User: How can a small helical binder satisfy a site that mixes greasy side chains, exposed loop backbone and arginines? The target is 1,2-epoxyphenylacetyl-CoA isomerase.

Target sequence: MNFKEITVEVRESVGILTLNAPETLNALTPGMVEEINEAIDYFAQNTRAMILSGAGRGFCSGASLNPSNPLTPMTADRDQRDIGLILENFLNPIMIKLKNLPIPWITAVRGSAAGFGASLALAGDMIIASENAAFIQIFSRIGLIPDGGATHILSRTIGRARTMELMLTGNRLSADKALNWGLINQVVSDDQLEAEAFKTALALANGPTVALSLIRKAVWAAVDANWESSLQTERELQKQAGQTADFDEGVAAFNEKRPATFSGQ

Starting binder: SIEDVRERMRELIEELKELVKELGPDSPSYFKAMYYVAFFEIEVEEVEDEDYLEDAVDSLEDSIEELEKEVERQRRQ

The two are predicted to dock like this:
């Protein structure tokens, strides 16, 4: 794979995807989106966990409203304008793919994650941030609404009042406050971000990958489900987890009083 | 100092605002420039990392240079 706007690395079954346009604070362009889609497909087939991060001092400043984007009719004519086409054709497919990823994945966030960049940062299964990281729901400052799943993620994570505060004002949410509010998992010193992210992802990569994938599916389903439906989902996915080689290994390791060595199958 | 960088950033943000006015909503770059104004107006006052702000200054300078060329092309047409 030969990428221009991202870098990819596989290390010990961890896929490391890094946004690599630091000169624009990693603004998403159509080219970068295409490369991300390709990298995610590759990691889904060839790794057991993924990290998403940004090169340079910022995570992702948002989606580019570049006039050369062939999927957006950015026109002064209000009646012809449909910014929703950016979401439909360009941004939402990434978020759907990430939700359906068959491996766990984390985000490693330094500096600002703004607009769609905040949605990417906050969509990780776990979120590790540098102490200098911040999340900005900038949309209302330019007359738009949050996208990339932000309204769904935030309202269900930090509650209605905090979500409204961030989204209606566009105010910067610091890493420390995001941690205090339960929006993210961990804050580390900036120089430890890569090491801590890799440590976390490696632990996931050494885990029972099929079972971890099914956990992701169950948790995502539970967000919008009633109690009885959630129990049924768990019942069906537990059947699948119990039919894996990793479950057999887990039982064997327990009986033999040794650590499990999971294969991801 | 960080305050010197903030003052430079404020100057560049104002310059960007003037370019947005000159571009007008018929320009393909208009909405990108508006987003940058909103984004950097938040960052200039709230970020405490001087090195980050220096990178933001570089990004602003590059954006302004690009947009000035677009404005000049519009004037010649």

Model: It has to cover nonpolar surface while giving buried polar groups a partner. Every structure and binding effect here is computed, not measured.

User: Quick check on the binder replacements K32I, A33G and E46D: gain, loss or wash?

Model: A predicted loss, so the start remains the running best. I32 sits closer against target L65 and N66, but binder E43 loses its salt bridge to target R172. Glycine may also loosen helix 2, though no replacement is isolated.

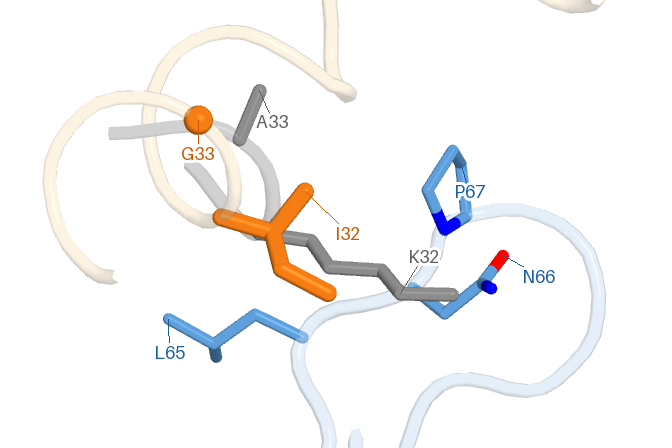
K32I and A33G near target L65, N66 and P67, with old side chains gray, new ones orange and target residues blue. Each close-up shows one of several predicted models, with close polar atoms joined by dashes; only those that persist from model to model count as bonds in the text.

User: Do E43A, Y52W and D55H strengthen the binder's hold?

Model: No, predicted binding is far weaker, with no reliable pose. Binder E43 and Y52 lose the groups that hydrogen-bond to target S112, while the acids pairing with target R172 and R57 disappear. Any of these could matter.

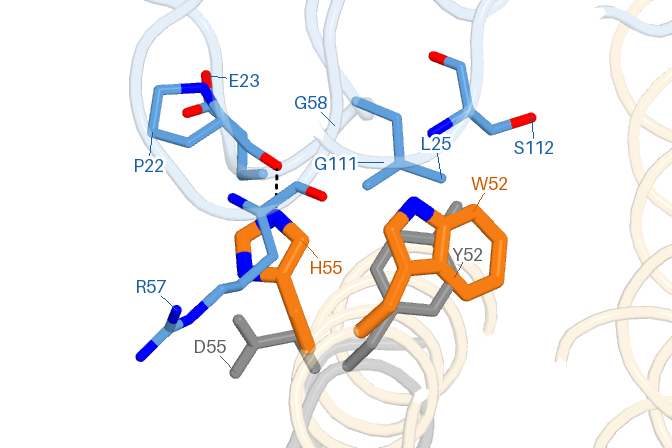
Y52W and D55H beside target L25, R57 and S112.

User: Is binding lost with K21A, D26A and K32I?

Model: No, it is predicted to improve, making this the running best. Nonpolar I32 rests against target S64 and L65, and binder Y35 gains a hydrogen bond to target A114's backbone. A21 makes no steady contact, and A26 only grazes the target. K32I also featured in the first step's loss, so its own contribution is uncertain.

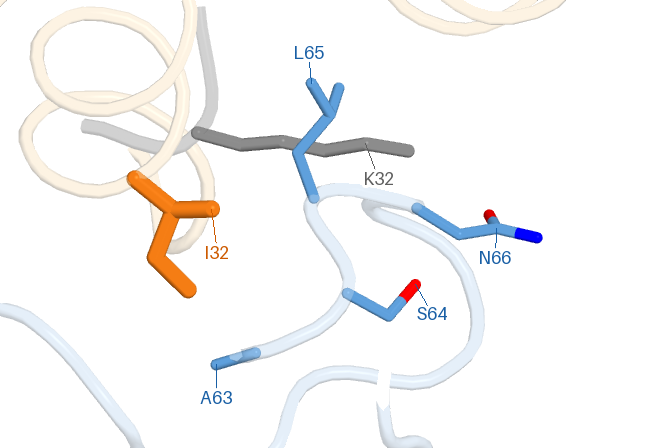
K32I beside target S64, L65 and N66.

User: And D58N: gain, loss or wash?

Model: A predicted wash, so it is not kept. Neither side chain at this helix 3 position steadily touches the target.

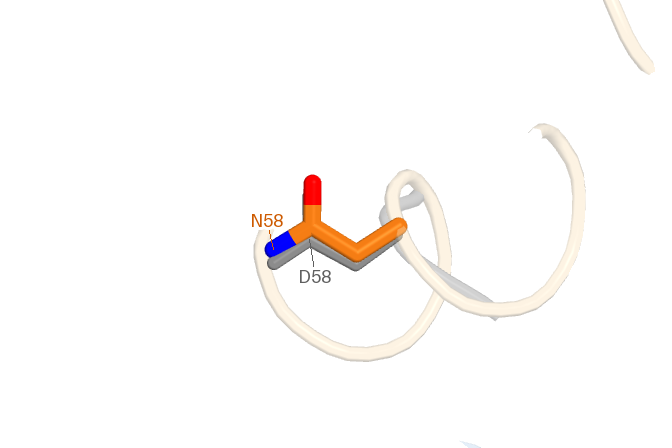
D58N, with no target residue close enough to draw.

User: Do Y52R, S59A and E70G strengthen binding?

Model: No, the predicted hold is much weaker, and no dependable pose emerges. Binder Y52 lay against target L25 and R57 and hydrogen-bonded to S112. Arginine there may be repelled by R57, though the accompanying replacements could contribute.

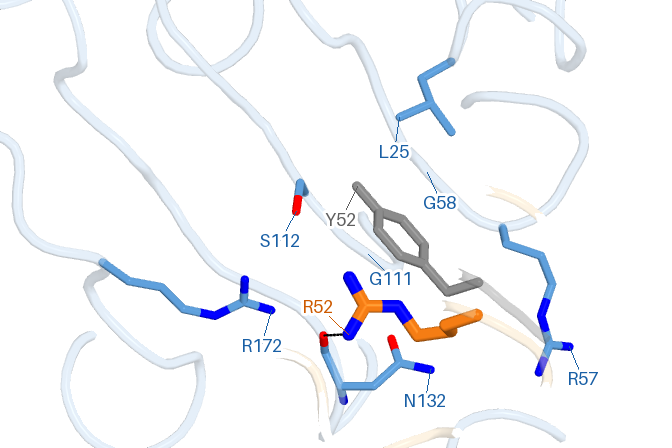
Y52R among target L25, R57, S112 and R172.

User: Is binding lost with F31N, F39L and E70L?

Model: Yes, predicted binding declines sharply. Polar N31 gives up the ring's packing against target M74 and I83. Smaller L39 keeps target A114 and I138 but misses L25, S61, S112 and I136. L70 still touches target P67, so lost aromatic bulk in helix 2 is the likelier cause.

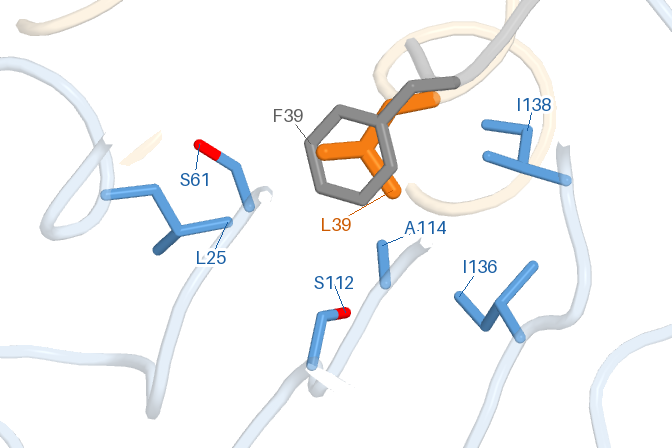
F39L among target L25, A114, I136 and I138.

User: What about E43N alone: gain, loss or wash?

Model: A large predicted loss, leaving no trustworthy pose. Binder E43 hydrogen-bonds to target S112 and forms a salt bridge with R172. Asparagine is shorter and neutral, so charge, reach or both appear essential, consistent with the earlier E43A step.

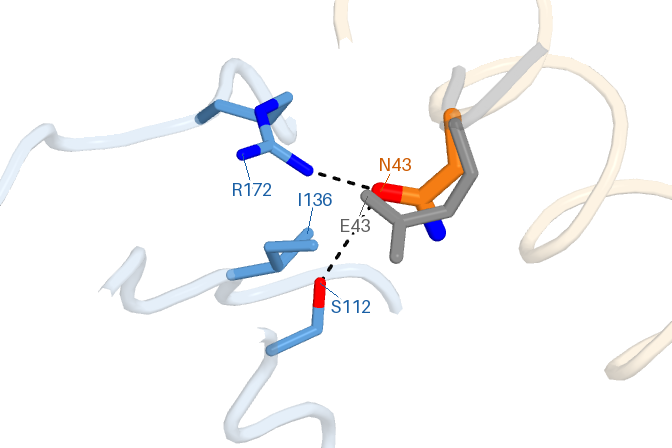
E43N near target S112, I136 and R172.

User: Do Y36E, D55L and E70L tighten the hold?

Model: No, modelled binding gets far weaker. Binder Y36 hydrogen-bonded to target S61 and A63 and leaned on L65, whereas E36 makes no steady contact. L55 touches target R57 but cannot pair with its charge, and L70 leaves target P67. These effects cannot be separated.

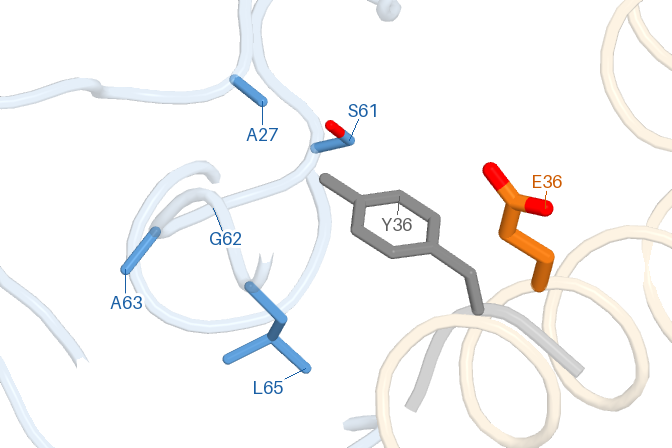
Y36E beside target S61, A63 and L65.

User: Is binding lost with M34L and E66Y?

Model: No, it is predicted to be preserved, and the running best stands. L34 brushes target I142 as methionine did. Y66 extends contact from target P67 to L65 and N66, but binder S63 and L67 lose target L65, perhaps cancelling the benefit.

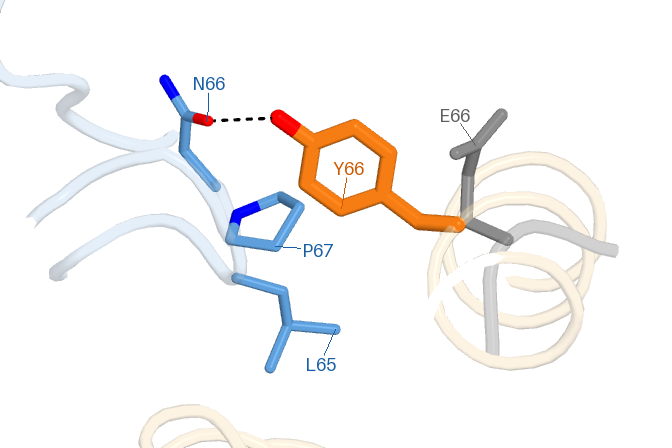
E66Y beside target L65, N66 and P67.

User: E70W: gain, loss or wash?

Model: A predicted gain, carried forward. Both side chains touch target P67. A broad indole plausibly covers proline better than an acid does, but the contacts alone do not explain the improvement.

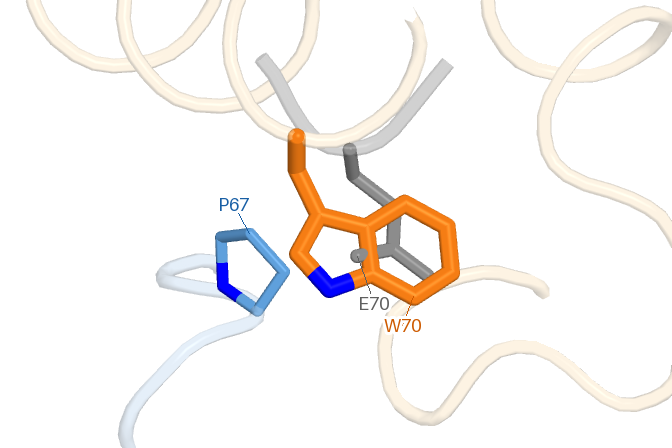
E70W beside target P67.

User: Do D62V and E66Y strengthen binding?

Model: Yes, in the prediction, and both join the running best. V62 grazes target E23 and T24, while Y66 spreads across target T24, L65, N66 and P67. Since E66Y was part of an earlier wash, the gain may depend on W70 or on removing an acid near target E23.

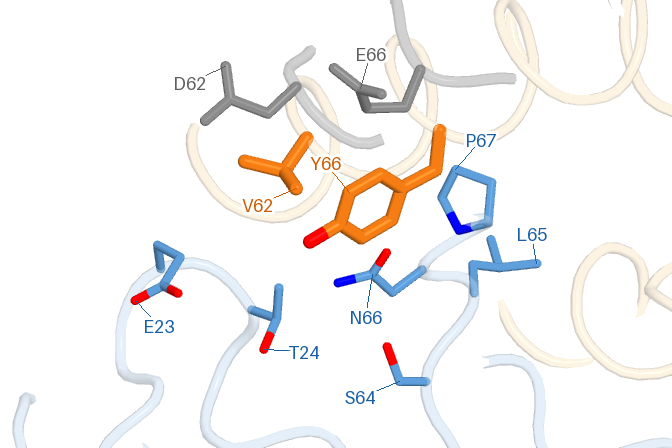
D62V and E66Y near target E23, T24, L65 and P67.

User: Is binding lost with Y36K, E46D and S59A?

Model: No, predicted binding holds level, and none is kept. K36 loses target S61 but retains L65 and the hydrogen bond to A63's backbone, which E36 lacked. D46 still meets target R172, and A59 still meets target T24 and L25.

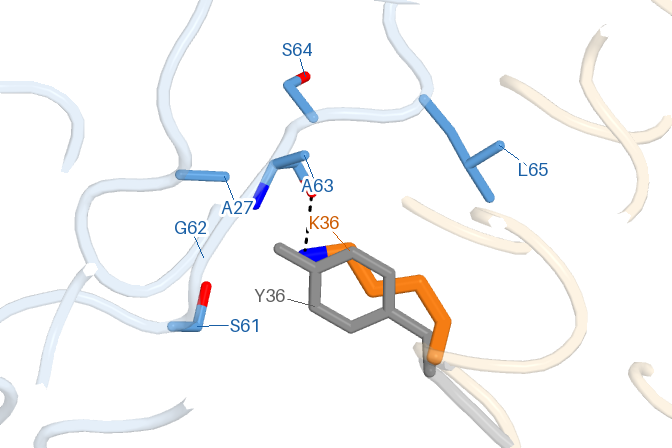
Y36K beside target S61, A63 and L65.

User: S29L with Y35M: gain, loss or wash?

Model: A predicted loss. M35 stays against target I138, F139 and I142 but lacks the hydroxyl that bonded to the backbone of S61, A114 and G115. L29 only skims target L65 and T72. Binder F31 and F39 also lose contacts, so the cause is unsettled.

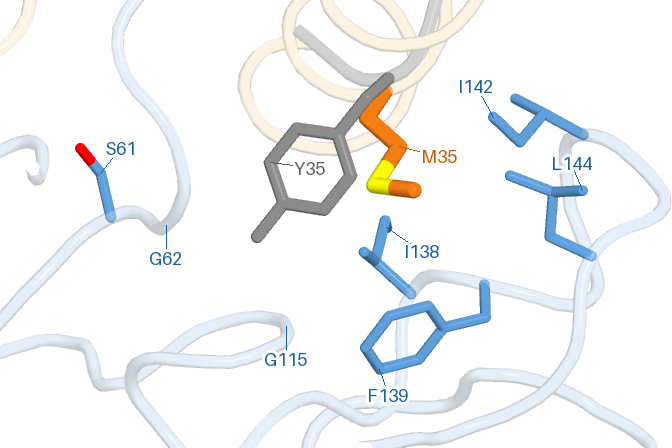
Y35M among target S61, G115, F139 and I142.

User: Do I32L and W70Y strengthen the hold?

Model: No, predicted binding stays roughly where it was, so neither is adopted. L32 keeps target A63 but loses L65. Like tryptophan, Y70 covers target P67 and hydrogen-bonds to L65's backbone, suggesting either ring serves.

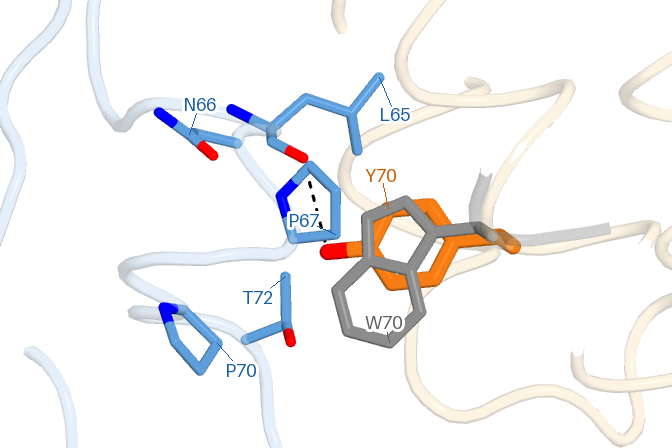
W70Y near target L65, P67 and P70.

User: Is binding lost with Y35M, S63N and K69E?

Model: No, it is preserved in the prediction, leaving the running best unchanged. M35 again lacks the backbone hydrogen bonds, but N63 moves closer to target L65, and E69 retains target P67. Either these compensate, or Y35M explains less of the earlier loss than it seemed to.

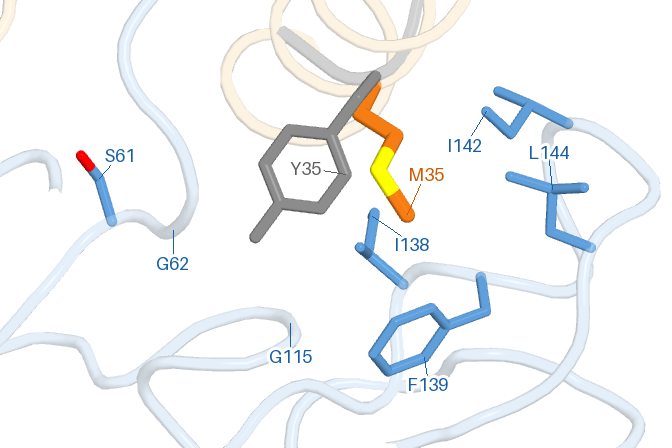
Y35M near target S61, I138, F139 and I142.

User: M34L and E46D: gain, loss or wash?

Model: A predicted wash, also not kept. L34 still meets target I142 and D46 still meets target R172, so these helix 2 positions seem to tolerate conservative changes.

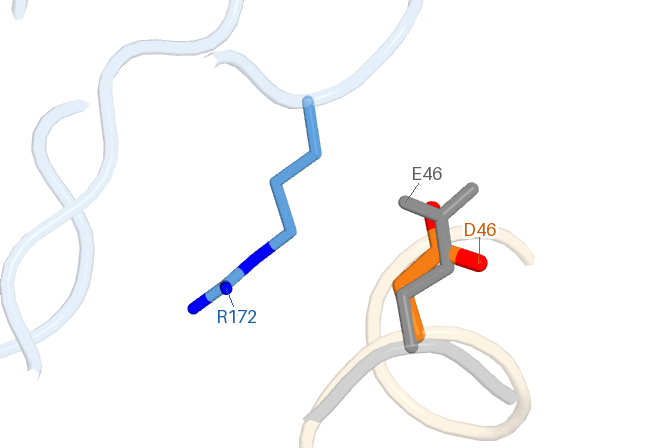
E46D beside target R172.

User: Which design comes out best overall?

Model: The one carrying K21A, D26A, K32I, D62V, E66Y and E70W. It is predicted to bind far better than the start, with a confidently modelled interface.

Final binder: SIEDVRERMRELIEELKELVAELGPASPSYFIAMYYVAFFEIEVEEVEDEDYLEDAVDSLEVSIEYLEKWVERQRRQ

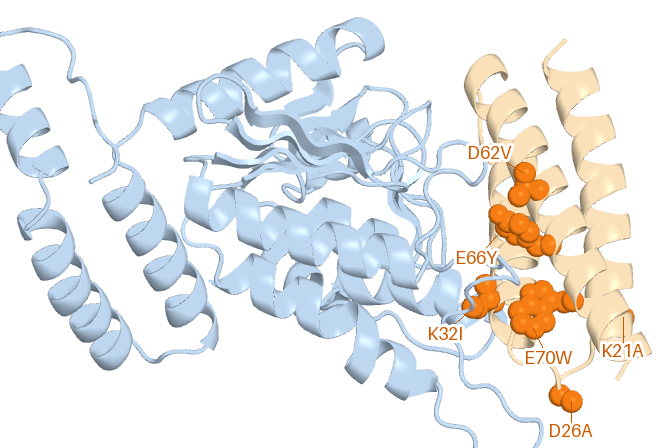
The final complex, with the target pale blue, the binder pale orange and side chains that differ from the start as orange spheres.

User: What does this target want from a binder?

Model: The predictions favor glutamate at binder position 43, reaching target S112 and R172. This is the clearest requirement. On the evidence of combined replacements, they also favor binder Y52 and D55 by target R57, F31 against target M74 and I83, and F39 spanning target L25 to I138.

Binder Y35 and Y36 suit the mixed surface around target S61, pairing ring packing with backbone hydrogen bonds, although methionine at 35 and lysine at 36 are each tolerated in one combination. Along the target loop from L65 to P67, the predictions favor a nonpolar residue at binder position 32, tyrosine at 66 and tryptophan or tyrosine at 70, with valine nearby at 62.

Avoid asparagine or alanine at binder position 43. Be wary of shrinking F31 or F39, replacing Y52, neutralizing D55 or putting an acid at 36, all of which accompany large predicted losses.